User: A methionine on a strand, flanked by a threonine and a valine, stands out at this site on a copper-binding protein from Rhodoferax sp. How do mutations in a 63-residue minibinder play out there?

The target is MKQAKPMLAATAIALSSLFSSSVLAQMPPAPHTMEMPVQPGLTDGEVRKVDKETGKVTIRHGEIKHLEMPPMTMVFVTKDKSMLDQVKAGDKVRFMTIHENGQMIVTDLQQIK

The starting binder is MSEDEMEFFLEQMEELIELYREGDPEVDFEREFRWLVDFVTRQNGGSPEIAEFFYRQLELYLN

Predicted starting complex, target first:
């Protein structure tokens, strides 16, 4: 039968093997500094989904340096639901986020254009 | 681990799986899920047993 996604199992296996076999010293030891971010910066992204009822927004974002987060797609919680009033899927945005108690909170959100 | 942290992880995992199943070519499920697991594992003590727990959530969801 046709299946477009049979490689899912292979993908999951690759996660495990790549994790355990990481090359030497690609991850430097923790620096003497406590890895405090110098200052939060704005991050660019593209909105994938908006849930105004819960105040959540899914964003495909670029690197978030102060969180050491690579480009990826993540669900964020906005500090104020009204931040999402004029935001829709497909919009390009610039935002600031903080990590607090296991949550990613958007504290500032600007539409680009 | 707190309930908020578990809910955070499950929400991110479910969204990532949904995007992957929709065939979004920009989603690198392998890399993004690994980052997510590494992130929550470090918040909870950083042990291999904790990482295995979070990887198991993926298996449970897919099966």
């Amino acid at each position: 039968m046709k299946q477009a996604k049979p490689m899912l199992a292979a993908t999951a296996i690759a996660l495990s093997s790549l994790f355990s076999s990481s090359v030497l010293a690609q991850m430097p030891p923790a620096p003497h500094t406590m890895e405090m971010p110098v200052q939060p910066g704005l991050t660019d992204g593209e909105v994938r989904k908006v849930d105004k009822e819960t105040g959540k927004v899914t964003i495909r974002h670029g690197e978030i340096k102060h969180l050491e987060m690579p480009p990826m797609t993540m669900v964020f919680v906005t500090k104020d639901k009204s931040m999402l009033d004029q935001v829709k899927a497909g919009d390009k945005v610039r935002f600031m986020t903080i990590h607090e108690n296991g949550q990613m909170i958007v504290t500032d959100l600007q539409q680009i254009k | 681990m707190s309930e908020d942290e578990m809910e955070f992880f499950l929400e991110q995992m479910e969204e990532l799986i949904e995007l992957y199943r929709e065939g979004d070519p920009e989603v690198d499920f392998e890399r993004e899920f690994r980052w997510l697991v590494d992130f929550v594992t470090r918040q909870n003590g950083g042990s291999p047993e904790i990482a295995e727990f979070f990887y198991r959530q993926l298996e449970l969801y897919l099966n």

Advisor: Every structure and effect here comes from prediction, with nothing measured. Each mutant is built on the template, the best design so far, and compared with it.

User: What about F8->H with R34->Q? In helix 1, F8 lies against target M74 and M104; in helix 2, R34 touches target F19.

Advisor: The modelled interaction gets much weaker. H8 reaches target Q103 and the M104 backbone, while Q34 has no steady partner. Histidine probably suits the methionines less than a greasy phenyl ring does, though either mutation could be responsible.

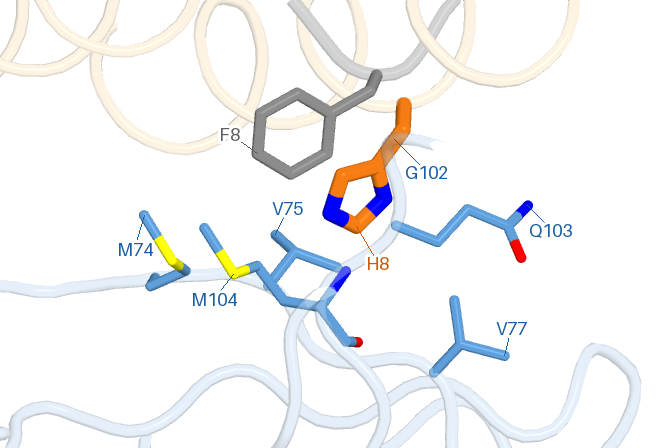
F8->H near target M74, Q103 and M104, with the old side chain gray, the new one orange and target residues blue. These views use one predicted model apiece and draw its polar contacts as dashes; the discussion ignores those that don't recur across predictions.

User: And D4->N, W35->R and F39->W? D4 grazes target N101. In helix 2, W35 covers target M69, P70, M72 and M74, and F39 meets H99 and M104.

Advisor: This mutant becomes the template, with a stronger modelled interaction. R35 rests on target P70 and hydrogen-bonds to the P71 backbone. W39 bonds to the L67 backbone and touches M69 and H99, while N4 makes little contact. Offering donors to exposed backbone may be what helps.

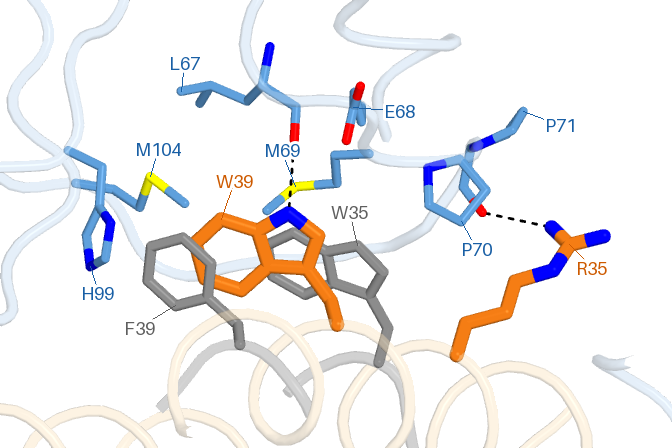
W35->R and F39->W by target L67, M69, P70, P71 and H99.

User: What of E5->K and E15->K in helix 1? E5 hydrogen-bonds to target H99; E15 pairs with K49 and touches T58 and V75.

Advisor: The modelled interaction holds level, so the template stays. K5 loses its partner, and K15 keeps only target T58 and V75. Neither acid seems essential.

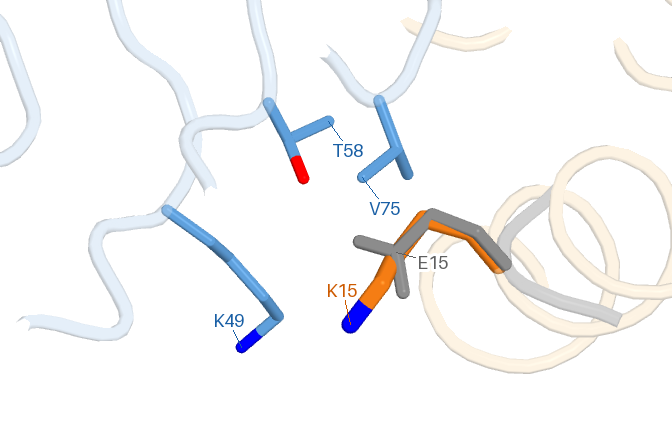
E15->K beside target K49, T58 and V75.

User: Suppose E5->Y replaces that H99 partner, along with F29->L, which has no steady target contact?

Advisor: That weakens the modelled interaction. Y5 still bonds to target H99 and adds packing there and on G102; L29 stays uninvolved. The contacts don't explain the loss.

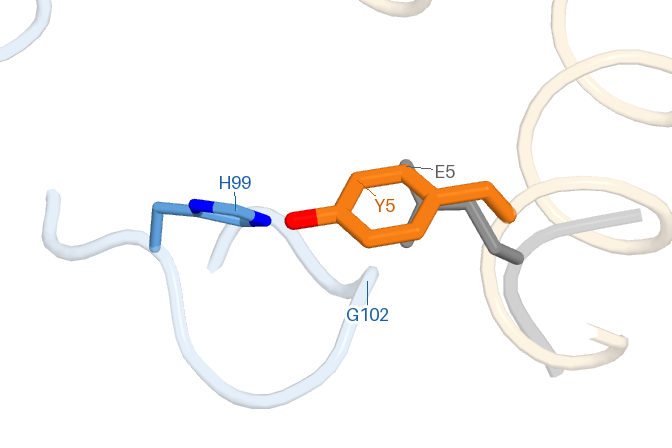
E5->Y with target H99 and G102.

User: How about E26->K and E32->D? E26, in a loop, pairs with target R60 but sits near E46. E32, in helix 2, touches target M72 and hydrogen-bonds to T73.

Advisor: The modelled interaction gets stronger, and both mutations carry forward. K26 forms a salt bridge with target E46 and a backbone hydrogen bond to R60, despite lying near positive R48. D32 keeps the same partners, and binder L36 now meets M72. The new charge pair or the shorter acid could account for the gain.

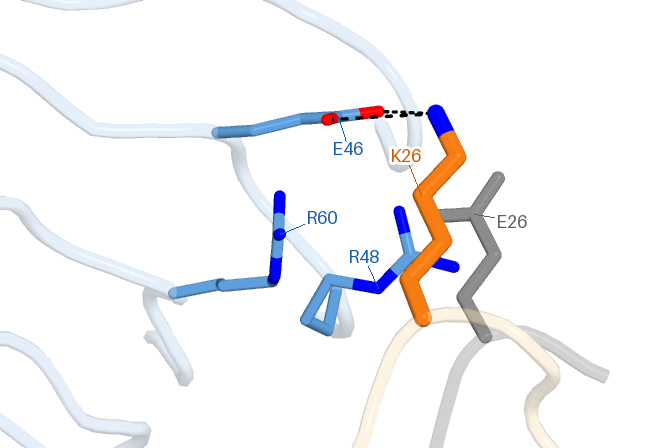
E26->K among target E46, R48 and R60.

User: Then Q12->S, L19->A and N63->Q? In helix 1, Q12 touches target M74 and V75, bonding to the V75 backbone, and L19 brushes K49, T58 and T73. The terminal N63 has no steady contact.

Advisor: A stronger modelled interaction makes this the template. S12 keeps target M74 and the backbone bond, A19 meets R48, and Q63 stays free. The binder shifts, setting its N4 against target N101, G102 and Q103. Smaller side chains may let helix 1 settle better.

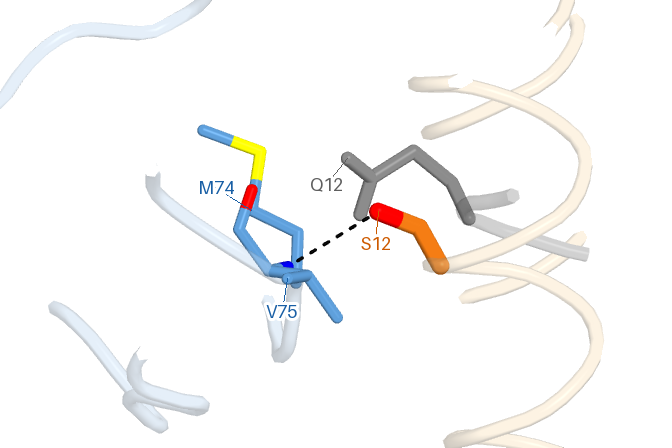
Q12->S next to target M74 and V75.

User: What happens with A19->M, R35->E and L36->F? A19 touches target R48, R35 holds P70 and P71, and L36 rests on M72.

Advisor: The modelled interaction weakens sharply. M19 adds target T73, but E35 loses the P71 bond, F36 only skims M72 and M74, and binder N4 loses its hold. Glutamate cannot donate to a backbone carbonyl, which may be part of the cost.

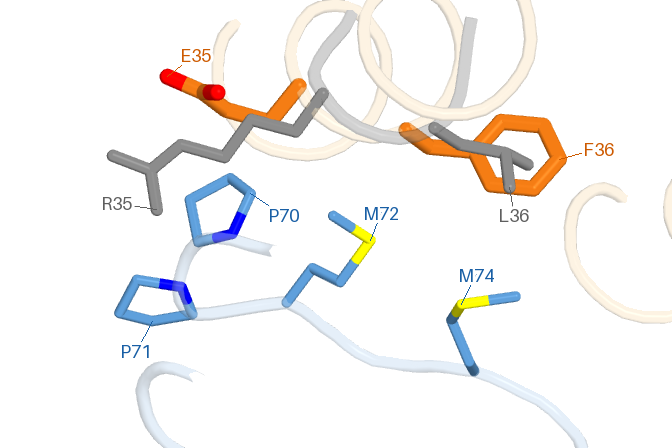
R35->E and L36->F near target P70, P71, M72 and M74.

User: And E5->Y with D32->F? E5 now touches target G102, while D32 meets M72 and hydrogen-bonds to T73.

Advisor: Here the modelled interaction gets weaker. Y5 touches target H99 and G102. F32 lies against R60, M72 and T73 without the hydrogen bonds, a plausible penalty, although Y5 also appears in an earlier weakened mutant.

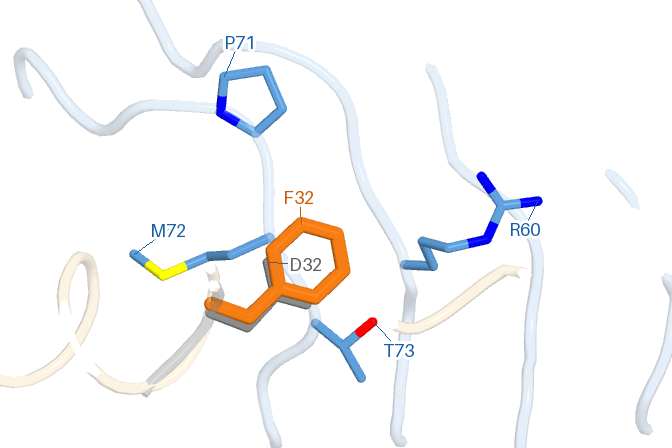
D32->F by target R60, M72 and T73.

User: What about D28->S in a loop and I50->V in helix 3? Neither binder residue steadily touches the target.

Advisor: The modelled interaction is essentially unchanged, and the template stands. Both replacements also stay out of contact, which probably explains it.

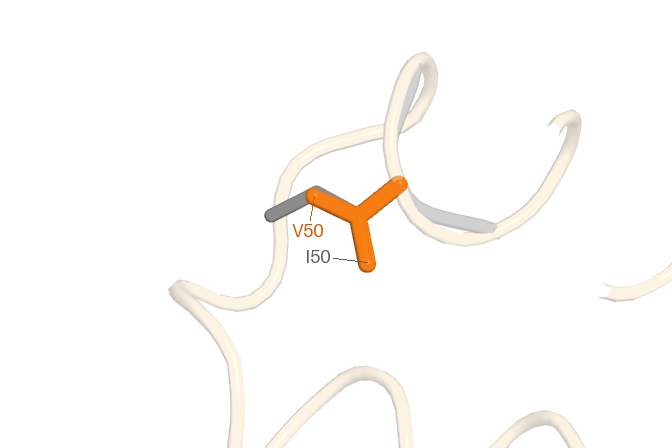
I50->V, with no target residue close enough to draw.

User: How do S12->Q, K26->E and R35->W fare? S12 bonds to the target's V75 backbone, K26 pairs with E46, and R35 bonds to the P71 backbone.

Advisor: Restoring these starting residues makes the modelled interaction far weaker. Q12 keeps its bond and W35 spreads over target M69, P70 and M72, but the E46 and P71 links vanish, as do binder N4's contacts. Broader packing apparently fails to replace those polar links.

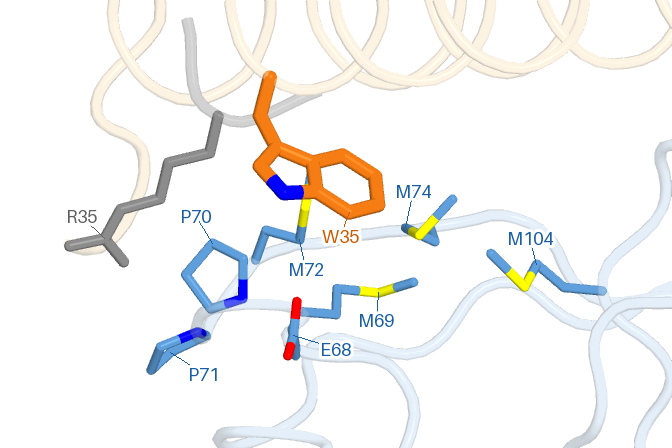
R35->W against target M69, P70, P71 and M72.

User: Consider E15->W, D32->W and Q43->E. E15 pairs with target R48 and K49, D32 bonds to T73, and Q43, in helix 2, touches H99.

Advisor: The modelled interaction gets much weaker. The prediction cannot place this mutant reliably, so its contacts are unknown. The tryptophans may crowd the target's strands.

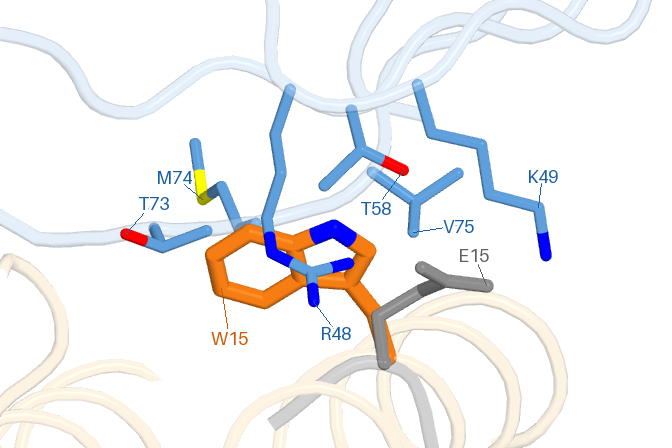
E15->W, laid onto the earlier design's pose, near target R48, K49, T58 and V75.

User: What of E11->D and E22->A in helix 1? E11 pairs with target K56 and touches V75; E22 pairs with R48.

Advisor: Little changes in the modelled interaction, and neither is kept. D11 retains both partners, while A22 hardly reaches target R48, suggesting that salt bridge is dispensable.

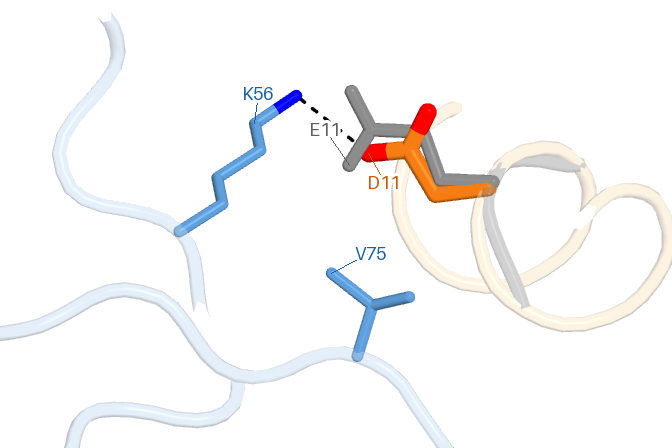
E11->D by target K56 and V75, with the old binder laid onto the new pose.

User: And E11->D combined with E5->D and A19->Q? The old residues touch target K56 and V75, G102, and R48, respectively.

Advisor: This time the modelled interaction is far weaker. D11 keeps its partners, D5 bonds to target H99, and Q19 makes only glancing contacts. Binder E15 and E22 lose their bridges to R48. Since D11 is tolerated in the previous mutant, suspicion falls on D5 or the bulkier Q19.

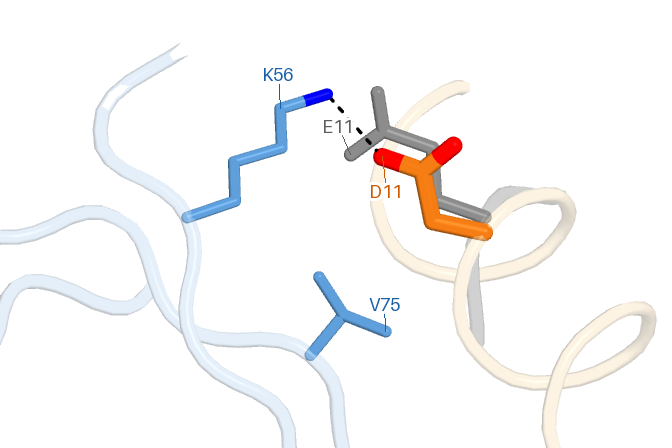
E11->D beside target K56 and V75.

User: How about Q43->N and F53->W? Q43 rests on target H99; binder F53, in helix 3, has no steady contact.

Advisor: The modelled interaction weakens. N43 scarcely reaches target H99, and W53 stays off the interface. Either lost reach or disturbed packing inside the binder could explain the shifted pose.

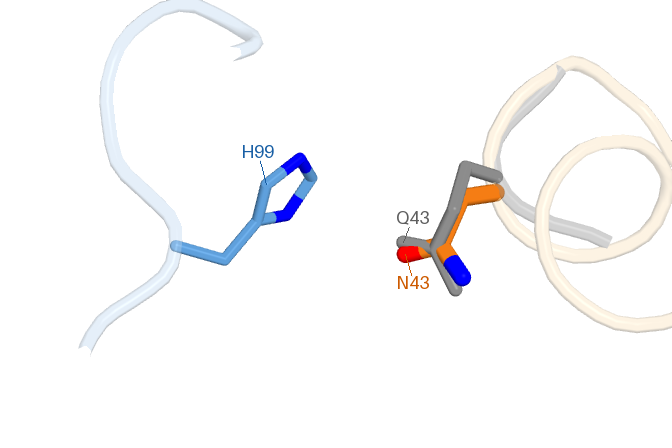
Q43->N near target H99, with the old binder laid onto the new pose.

User: What about S12->T, E15->A and E22->Q? S12 meets target M74 and V75, E15 pairs with R48 and K49, and E22 with R48.

Advisor: The template stays, as the modelled interaction is about the same. T12 keeps target M74 and the V75 backbone bond, while A15 and Q22 give up the salt bridges. Such exposed charge pairs probably contribute little.

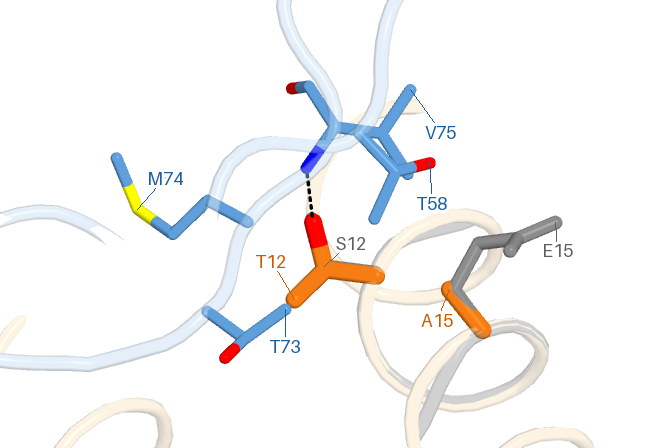
E15->A and S12->T by target T58, M74 and V75, with the old binder laid onto the new pose.

User: And E11->Y, L16->Y and K26->T? E11 pairs with target K56, L16 in helix 1 touches T73, and K26 pairs with E46.

Advisor: A large weakening of the modelled interaction follows. The tyrosines keep the old packing partners and T26 bonds to target R48, but the K56 and E46 salt bridges disappear. Lost charge pairing and added bulk may both matter.

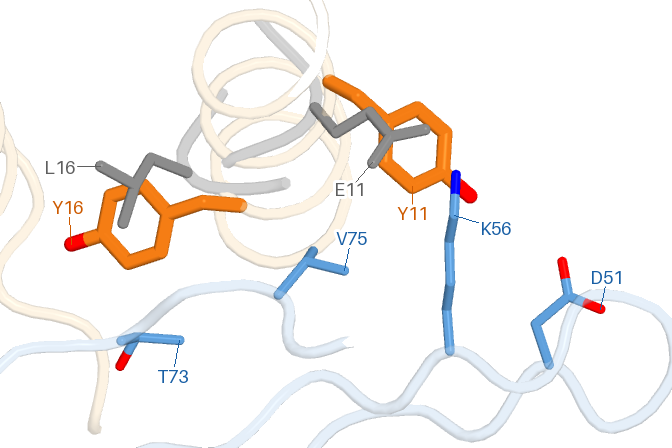
E11->Y and L16->Y near target K56, T73 and V75.

User: Which design comes out best?

Advisor: It is the template carrying D4->N, Q12->S, L19->A, E26->K, E32->D, W35->R, F39->W and N63->Q. Its modelled interaction is far stronger than the starting binder's, with a confidently predicted interface.

Its sequence is MSENEMEFFLESMEELIEAYREGDPKVDFERDFRRLVDWVTRQNGGSPEIAEFFYRQLELYLQ

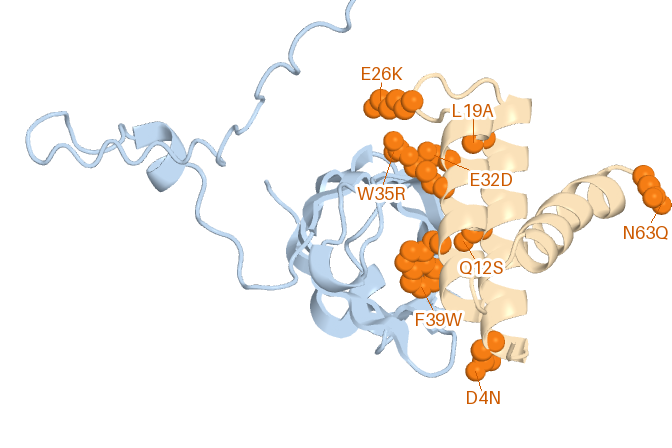
The final complex, with the target pale blue, the binder pale orange and side chains that differ from the start as orange spheres.

User: So what does this target want from a binder?

Advisor: The predictions favor nonpolar cover for the target's methionines, from binder F8 on M74 and M104, L36 on M72 and W39 on M69 and M104. Around that, they favor hydrogen bonds to target backbone: N4 to N101, serine or threonine at 12 to V75, D32 to T73, R35 to P71 and W39 to L67. They also favor lysine at 26 facing target E46, an acid at 11 facing K56, alanine at 19 and glutamine at 43 reaching H99. The binder's acids at 15 and 22 seem optional.

Mutations come in groups, so individual credit is uncertain, but the predictions disfavor histidine at binder position 8, aromatics at 5, 11, 15, 16 and 32, longer side chains at 19, and glutamate or tryptophan at 35.